Scientist: What is the target, and where does the binder sit?

Colleague: It is a hemerythrin-like domain-containing protein from Herminiimonas. An 84-residue minibinder lays two helices across a largely helical site. The structures and outcomes here are all computed predictions, with no binding measurements behind them.

Scientist: The target sequence is: MTTINAYLNADHPSCDTPFSELEDHARAGNWRQTKETFLTLQQALEQHLGMEEELLFPAFEKITGNRNGPTGIMRMEHGLIRNILVRMAYALAQRDAADFLHHADTLLTTLQQHNLKEVNILRLMADCILLSKHVDIIDATTPRTAVSA

The starting binder is: MSREEIEEVLRRFEEEKEALVAKLRRLVRLYLRPIASSPDDDDDPGEPRAAAAQFEILDAMKEIDVFLQDVNAFRRRLRRAARR

This is the structural model for those sequences.
């Protein structure tokens, strides 16, 4: 099991686009495969970030009354992740393997940092929401967050 | 670097990770504790206690960031050594 699958599939267990395959395609100059793998990664990340920004962070911020705590930092990290994705897309358009791989390494580190904090904060946030019943996020009909593996 | 030295570094990394995660979880629980009680909320303009707990959580999050940068620097050294 590659560590890339663990990091990328925290909220999408059926999506198995490995980060190492992305890097291998770029290293080999296989730009069609690089683009396809990158777009799959980007879509999976945006679904995860979107769910948190639309449902989870607002629910927690409503309960705490504070947008400048842990969720504020996590929102800033979402911005960093998106900025890195833009730089990777530019490097891909230029077929610049060195630049693409540099930003891919930065993305991996940023995701590892973000995911470790997120997993350990979200579990406690979910417990707080269940105890308080202040927000009906668990009753929400949106299936984007239906299963967390 | 010998196999035994690599294994010792990885063991120390795992121990540090567990400690940092435990610290983060403990601080978040303390931050959330006032919400689970029934304090007098209507007269509560700007809480120094919530601000202080928030700063400790943010520091703990930064410590995790630095830790993973160190782990990844070590992994990159191992990959370079393996490539020859």
């Amino acid at each position: 099991m590659t560590t890339i699958n663990a990091y990328l599939n925290a909220d999408h267990p059926s999506c198995d686009t490995p980060f190492s395959e992305l890097e291998d395609h770029a290293r080999a100059g296989n730009w069609r495969q690089t683009k396809e793998t990158f777009l799959t990664l980007q879509q999976a990340l945006e679904q995860h970030l979107g769910m948190e920004e639309e449902l989870l962070f607002p629910a927690f911020e409503k309960i705490t009354g504070n947008r400048n705590g842990p969720t504020g930092i996590m929102r800033m990290e979402h911005g960093l992740i998106r900025n890195i994705l833009v730089r990777m897309a530019y490097a891909l358009a230029q077929r610049d393997a060195a630049d693409f791989l540099h930003h891919a390494d930065t993305l991996l580190t940023t995701l590892q940092q973000h995911n470790l904090k997120e997993v350990n904060i979200l579990r406690l946030m979910a417990d707080c929401i269940l105890l308080s019943k202040h927000v009906d996020i668990i009753d929400a009909t949106t299936p984007r967050t239906a299963v967390s593996a | 670097m010998s196999r035994e030295e690599i294994e010792e570094v990885l063991r120390r990394f795992e121990e540090e990770k567990e400690a940092l995660v435990a610290k983060l979880r403990r601080l978040v629980r303390l931050y959330l504790r006032p919400i689970a009680s029934s304090p007098d909320d209507d007269d509560d303009p700007g809480e120094p206690r919530a601000a202080a707990a928030q700063f400790e959580i943010l520091d703990a999050m930064k410590e995790i960031d630095v830790f993973l940068q160190d782990v990844n620097a070590f992994r990159r050294r191992l990959r370079r050594a393996a490539r020859r």

What does the site offer?

Colleague: Target P70, I73, L116, I121 and L124 provide nonpolar surface, with polar groups such as N66, Q113, K117 and N120 alongside. Each step mutates the binder and is compared with the baseline, the best design so far.

Scientist: What happens with L32P and R75Y?

Colleague: The modelled interaction gets much weaker. In the baseline, binder L32 rests against target F60, L124 and C128, while R75 only grazes target Q112. The variant has no reliable placement, so its contacts are unknown. Proline probably disrupts the first helix, though the mutations aren't separated.

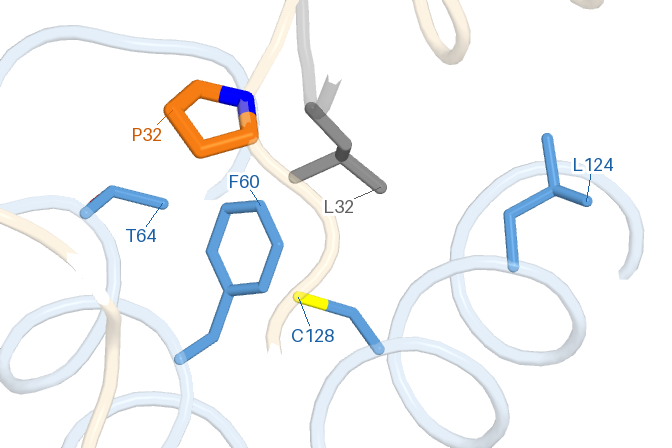
L32P laid onto the baseline pose near target F60, L124 and C128, with the old side chain gray, the new one orange and target residues blue. Here and below, any dashes link polar atoms that lie close in one sampled model; only those that persist from model to model count as bonds in the text.

Scientist: And L24Q, R25N, M61Y and L68E?

Colleague: They are expected to reduce affinity sharply, and no dependable pose emerges. Binder L24 and M61 both lie against target K117 and I121, R25 meets target N120 and L124, and L68 covers target L116. Adding polar groups to so much nonpolar packing is plausibly costly.

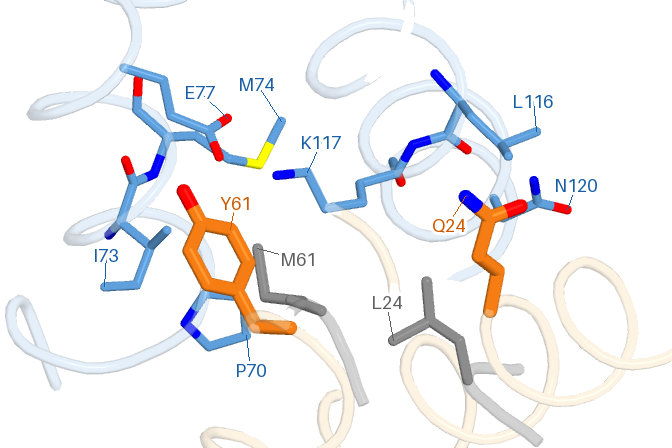
M61Y and L24Q overlaid on the baseline pose near target I73, K117 and N120.

Scientist: What about Y31D with M61L?

Colleague: The modelled interaction weakens greatly, leaving the pose uncertain. Binder Y31 touches target F60 and P70 and hydrogen-bonds to N66, a span aspartate is unlikely to cover. Leucine keeps binder position 61 nonpolar, but its branching may fit less well by target I73.

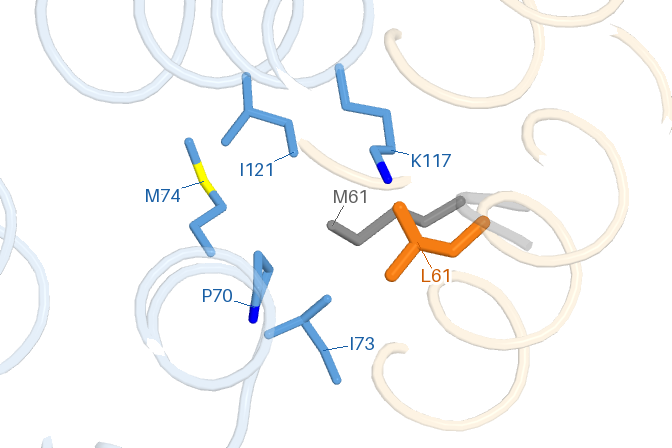
M61L on the baseline pose near target I73, K117 and I121.

Scientist: How do V21S and S37R fare?

Colleague: They are expected to enhance affinity, and this becomes the baseline. Binder V21 leaned on target L116 and N120, whereas serine hydrogen-bonds to N120. Position 37, in a binder loop, has no steady contact before or after. Elsewhere, binder R75 gains a salt bridge to target D105, and L58 slips from target I73. A small hydroxyl plausibly suits the amide of target N120, but serine's share isn't isolated.

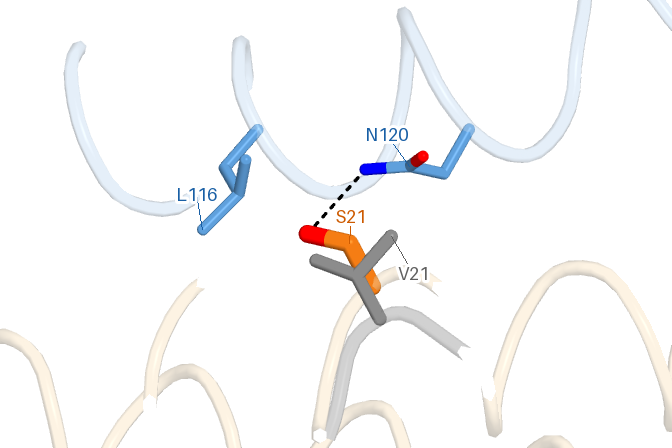
V21S beside target L116 and N120.

Scientist: What do S21H, M61I, L68Y and R76K do?

Colleague: The modelled interaction becomes far weaker, with no trustworthy pose. They replace binder S21's bond to target N120, M61's fit against target I73 and I121, L68's cover of target L116, and R76's salt bridge to target D105. Even conservative swaps alter shape, but no single cause stands out.

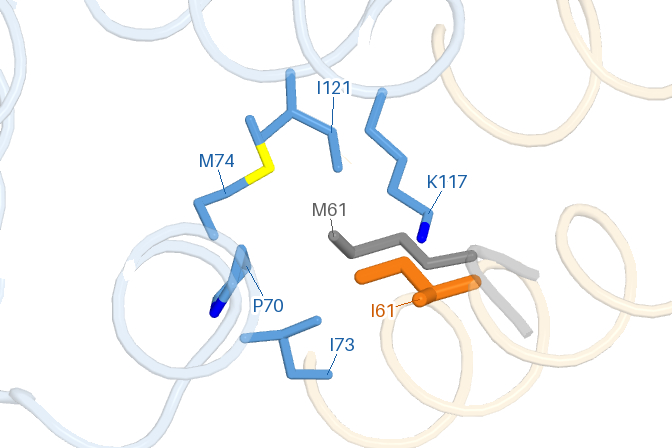
M61I near target P70, I73, K117 and I121.

Scientist: And L24R with N72E?

Colleague: Expect a large reduction in affinity. The variant can't be placed reliably. Binder L24 sits against target K117, N120 and I121, so arginine could bring positive charge beside a lysine. Binder N72 hydrogen-bonds to target T109 and Q112, and glutamate is longer and can't donate as an amide does.

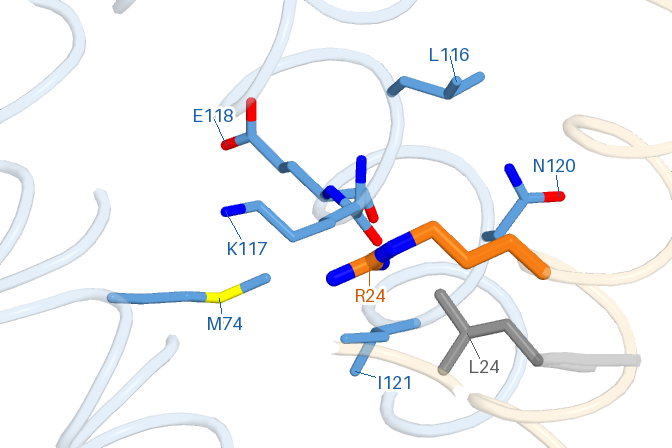
L24R overlaid on the baseline pose near target K117, N120 and I121.

Scientist: Next, R25Q, V28T, D41E and L58F?

Colleague: The modelled interaction is much weaker and the pose unresolved. In the baseline, binder R25 bonds to target N120, V28 touches target L124, loop residue D41 has no steady partner, and L58 skims target G69, P70 and I73. Threonine's hydroxyl may be unwelcome against a leucine, though this step can't assign blame.

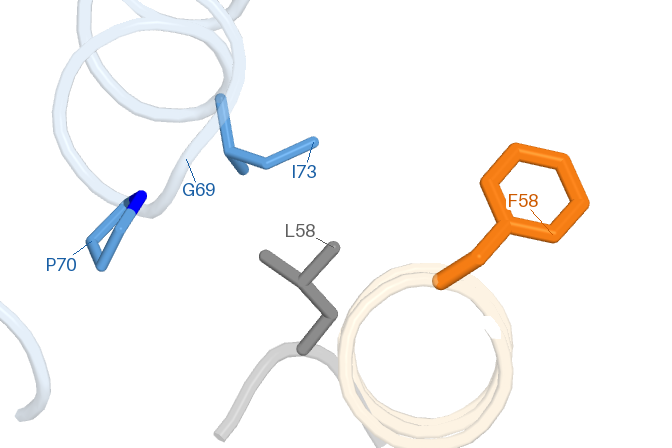
L58F on the baseline pose near target G69, P70 and I73.

Scientist: What comes of R29Q and L58P?

Colleague: That pair is expected to reduce affinity heavily, with no credible pose. Binder R29 lies against target L124, while L58 makes only light contact. Proline lacks the backbone NH that a helix needs, so I suspect it distorts the binder's second helix.

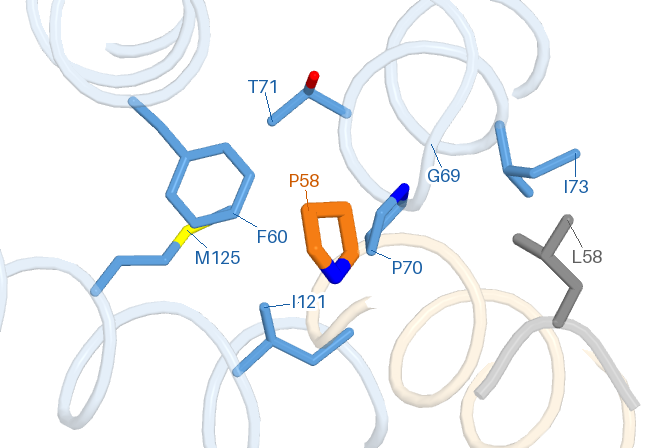
L58P overlaid on the baseline pose near target G69, P70 and I73.

Scientist: And S21T with D65T?

Colleague: A far weaker modelled interaction results, without a settled pose. Binder D65 contacts target Q113, including a backbone hydrogen bond, and forms a salt bridge with target K117, despite nearby E77. Threonine can't supply that charge. At binder position 21 it keeps a hydroxyl for target N120 but adds a branch.

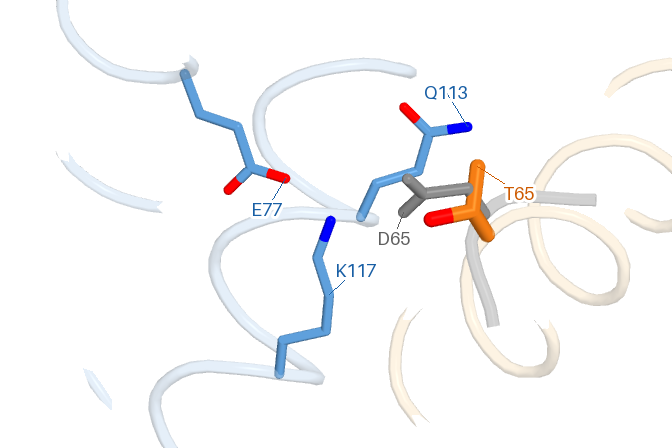
D65T on the baseline pose near target E77, Q113 and K117.

Scientist: How about S21K and R29I?

Colleague: They are expected to reduce affinity greatly, and the placement is unreliable. Lysine is much longer than the binder serine that bonds to target N120. Isoleucine is shorter and more branched than the arginine meeting target L124. Either could spoil the fit.

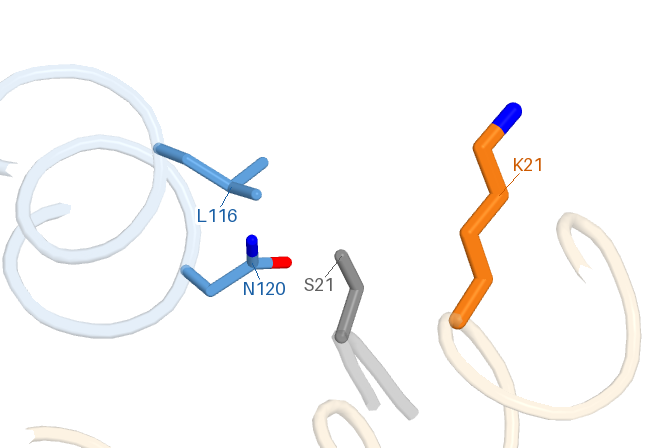
S21K overlaid on the baseline pose near target L116 and N120.

Scientist: What about L68F, Q69E, R76A and R83V?

Colleague: The modelled interaction is about unchanged, so the baseline stays. Binder F68 meets target Q112, Q113 and L116, as leucine did. Binder position 69 loses its faint touch on target Q113, and position 76 its bonds to target D105 and T109. Valine removes a positive charge near target R27. The D105 salt bridge from binder R76 thus looks dispensable, although gains could be masking losses.

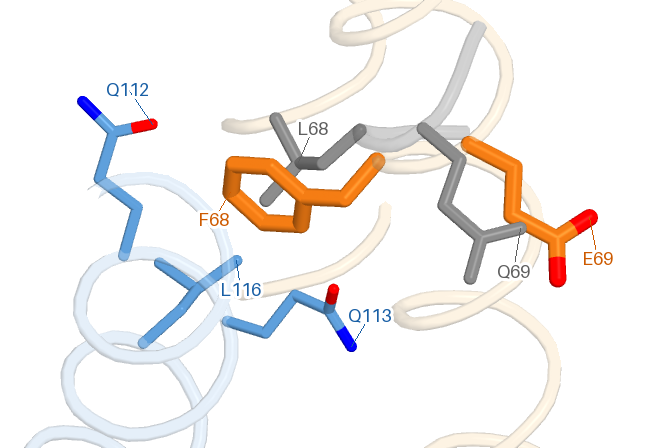
L68F and Q69E near target Q112, Q113 and L116.

Scientist: And D65K, L68T, N72L and R76N?

Colleague: Here the modelled interaction gets far weaker, with no convincing pose. The binder's charge facing target K117 is reversed, its cover of target L116 shrinks, and its groups bonding to target T109, Q112 and D105 are replaced. Repulsion between the lysines is one plausible contributor.

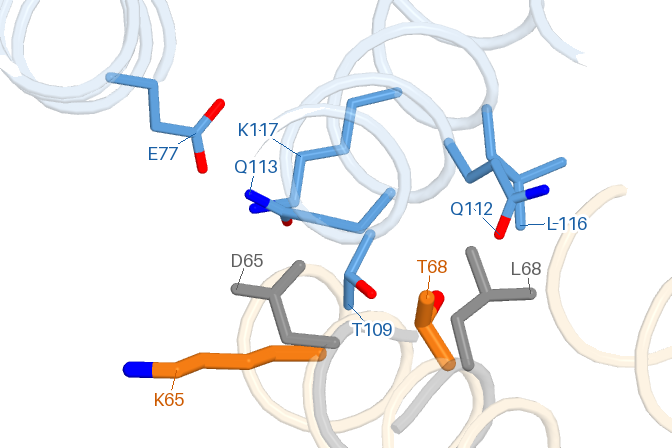
L68T and D65K near target Q113, L116 and K117.

Scientist: What happens with D65E and R83G?

Colleague: The pair is expected to reduce affinity steeply, and the pose is doubtful. Glutamate retains the charge for target K117, but its extra length might bring it nearer target E77. Glycine removes the binder's like charge by target R27 yet may loosen the helix end. The baseline contacts don't clearly explain so large a loss.

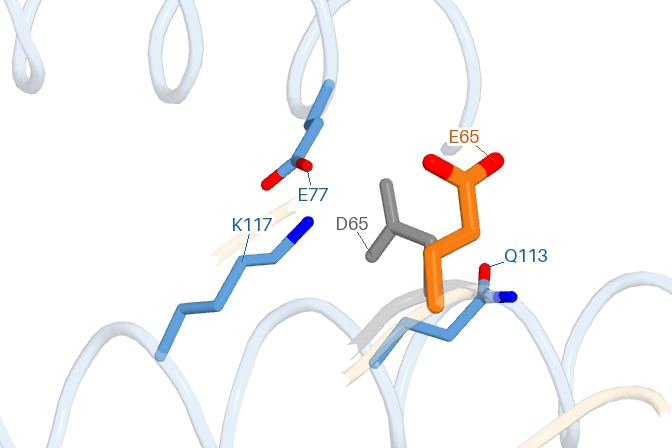
D65E on the baseline pose near target E77, Q113 and K117.

Scientist: And D65N with Q69T?

Colleague: The modelled interaction weakens a great deal, and no firm pose appears. Binder Q69 only brushes target Q113. Asparagine keeps roughly the shape of binder D65 without its charge, so losing the salt bridge to target K117 is the likelier cause.

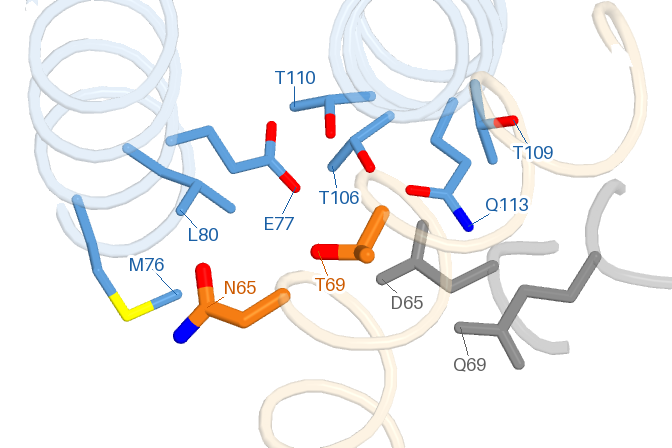
D65N and Q69T overlaid on the baseline pose near target E77, T109 and Q113.

Scientist: How do L24Y, M61I, N72I and R83S do?

Colleague: They are expected to reduce affinity substantially, leaving the placement uncertain. Tyrosine may crowd target K117, N120 and I121, and isoleucine may not follow methionine's path by target I73. The side chain of binder I72 can't hydrogen-bond to target T109 or Q112. Serine merely removes a like charge near target R27.

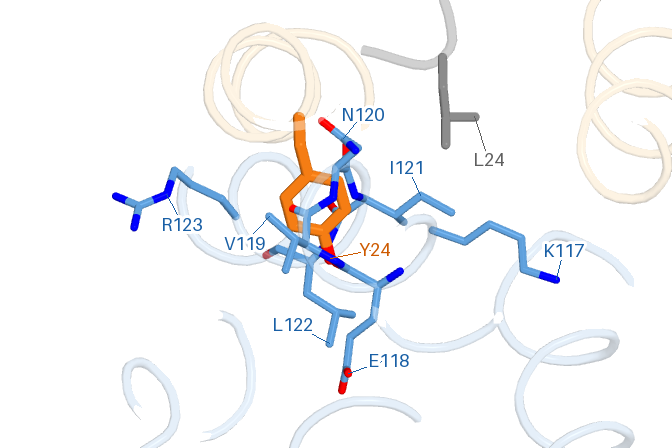
L24Y on the baseline pose near target K117, N120 and I121.

Scientist: What of K17E and Q69Y?

Colleague: Little change in affinity is expected, and neither is kept. Binder position 17 touches target L116 with either charge, suggesting that the side chain's carbon stem does the work. Binder Y69 grazes target Q113 as glutamine did. The salt bridge from binder R75 to target D105 disappears without evident net cost.

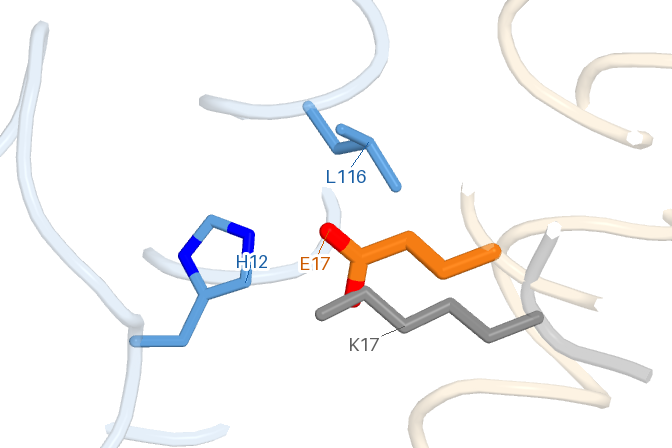
K17E near target H12 and L116.

Scientist: And L24K with Y31L?

Colleague: The modelled interaction gets much weaker, with no reliable pose. Lysine would put positive charge by target K117 and I121. Leucine gives up the ring that binder Y31 sets against target F60 and T64, along with its hydrogen bond to N66. Both could contribute.

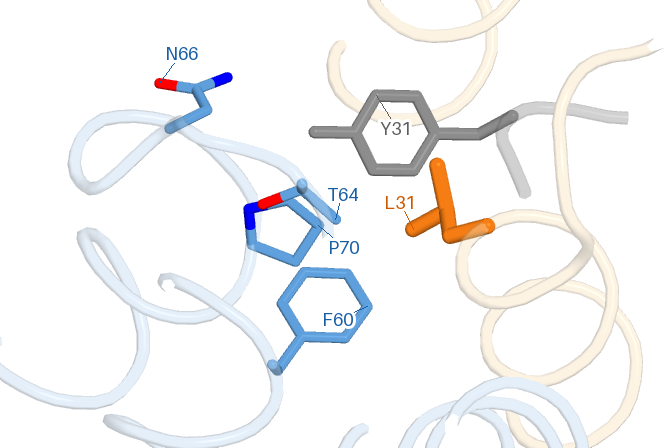
Y31L overlaid on the baseline pose near target F60, T64, N66 and P70.

Scientist: What about S21V, R25G, Q54D and D65N?

Colleague: A large reduction in affinity is expected, and the pose is again unclear. The binder loses both side chains that bond to target N120, shortens the one reaching target N66, and neutralizes the partner of target K117. Valine at binder position 21 was compatible with the starting pose, so the other mutations are likelier causes.

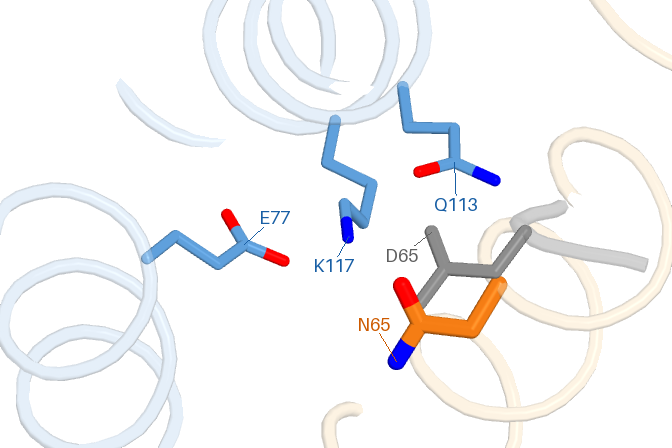
D65N on the baseline pose near target E77, Q113 and K117.

Scientist: And L10Y, R25Q, R33A and L58F?

Colleague: The modelled interaction gets stronger, and the baseline takes all four. Binder F58 settles against target G69, P70 and I73, which leucine only skimmed. Binder Q25 keeps the hydrogen bond to target N120 and adds contact with L124. Binder positions 10 and 33 have no steady contacts either way. The broader ring plausibly fills spare room, though its effect isn't isolated. R25Q and L58F also appeared with V28T and D41E, so that earlier loss probably involves one of those two, or the combination.

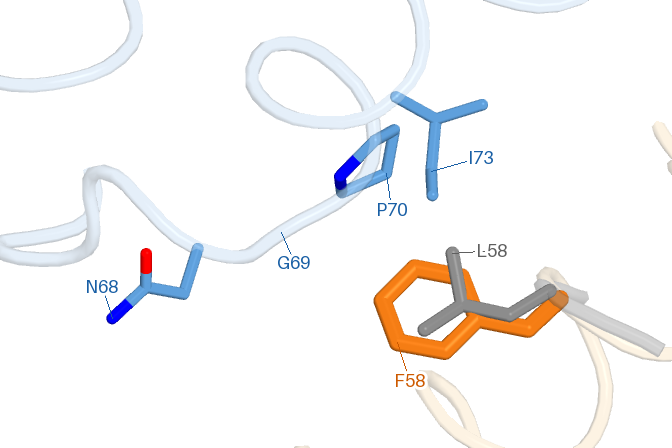
L58F beside target N68, G69, P70 and I73.

Scientist: Which design is best overall?

Colleague: This one, carrying L10Y, V21S, R25Q, R33A, S37R and L58F. Its interface is confidently predicted, and it is expected to bind more strongly than the start.

Its sequence is: MSREEIEEVYRRFEEEKEALSAKLQRLVRLYLAPIARSPDDDDDPGEPRAAAAQFEIFDAMKEIDVFLQDVNAFRRRLRRAARR

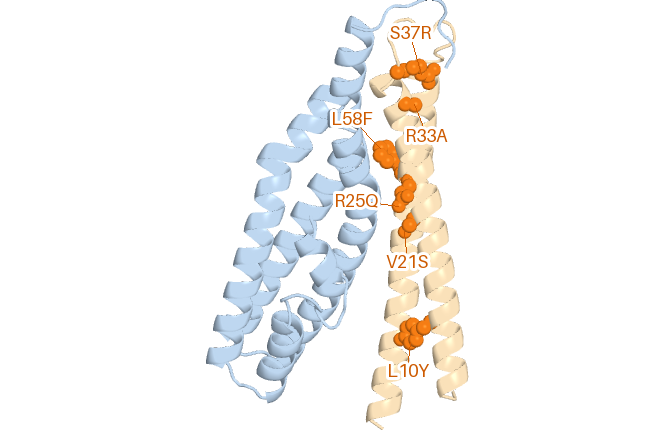
The final complex, with the target pale blue, the binder pale orange and side chains that differ from the start as orange spheres.

Scientist: So what does this target want from a binder?

Colleague: The predictions favor a nonpolar core on intact helices. Binder L24, V28, L32 and M61 cover target I121, L124 and their neighbors, Y31 and F58 set rings by target P70, and leucine or phenylalanine at binder position 68 covers target L116.

Around that core, they favor well-sized polar partners: binder S21 and Q25 for target N120, Q54 for target N66, D65 for target K117, and N72 for target T109 and Q112. Binder positions 17, 69, 76 and 83 appear more forgiving.

They argue against helix prolines, polar or charged replacements in the core, and changes to binder L24, Y31, M61, D65 or N72. Every variant altering one of those five is predicted to be much weaker, but mutations always came in groups, so the role of each position remains an inference.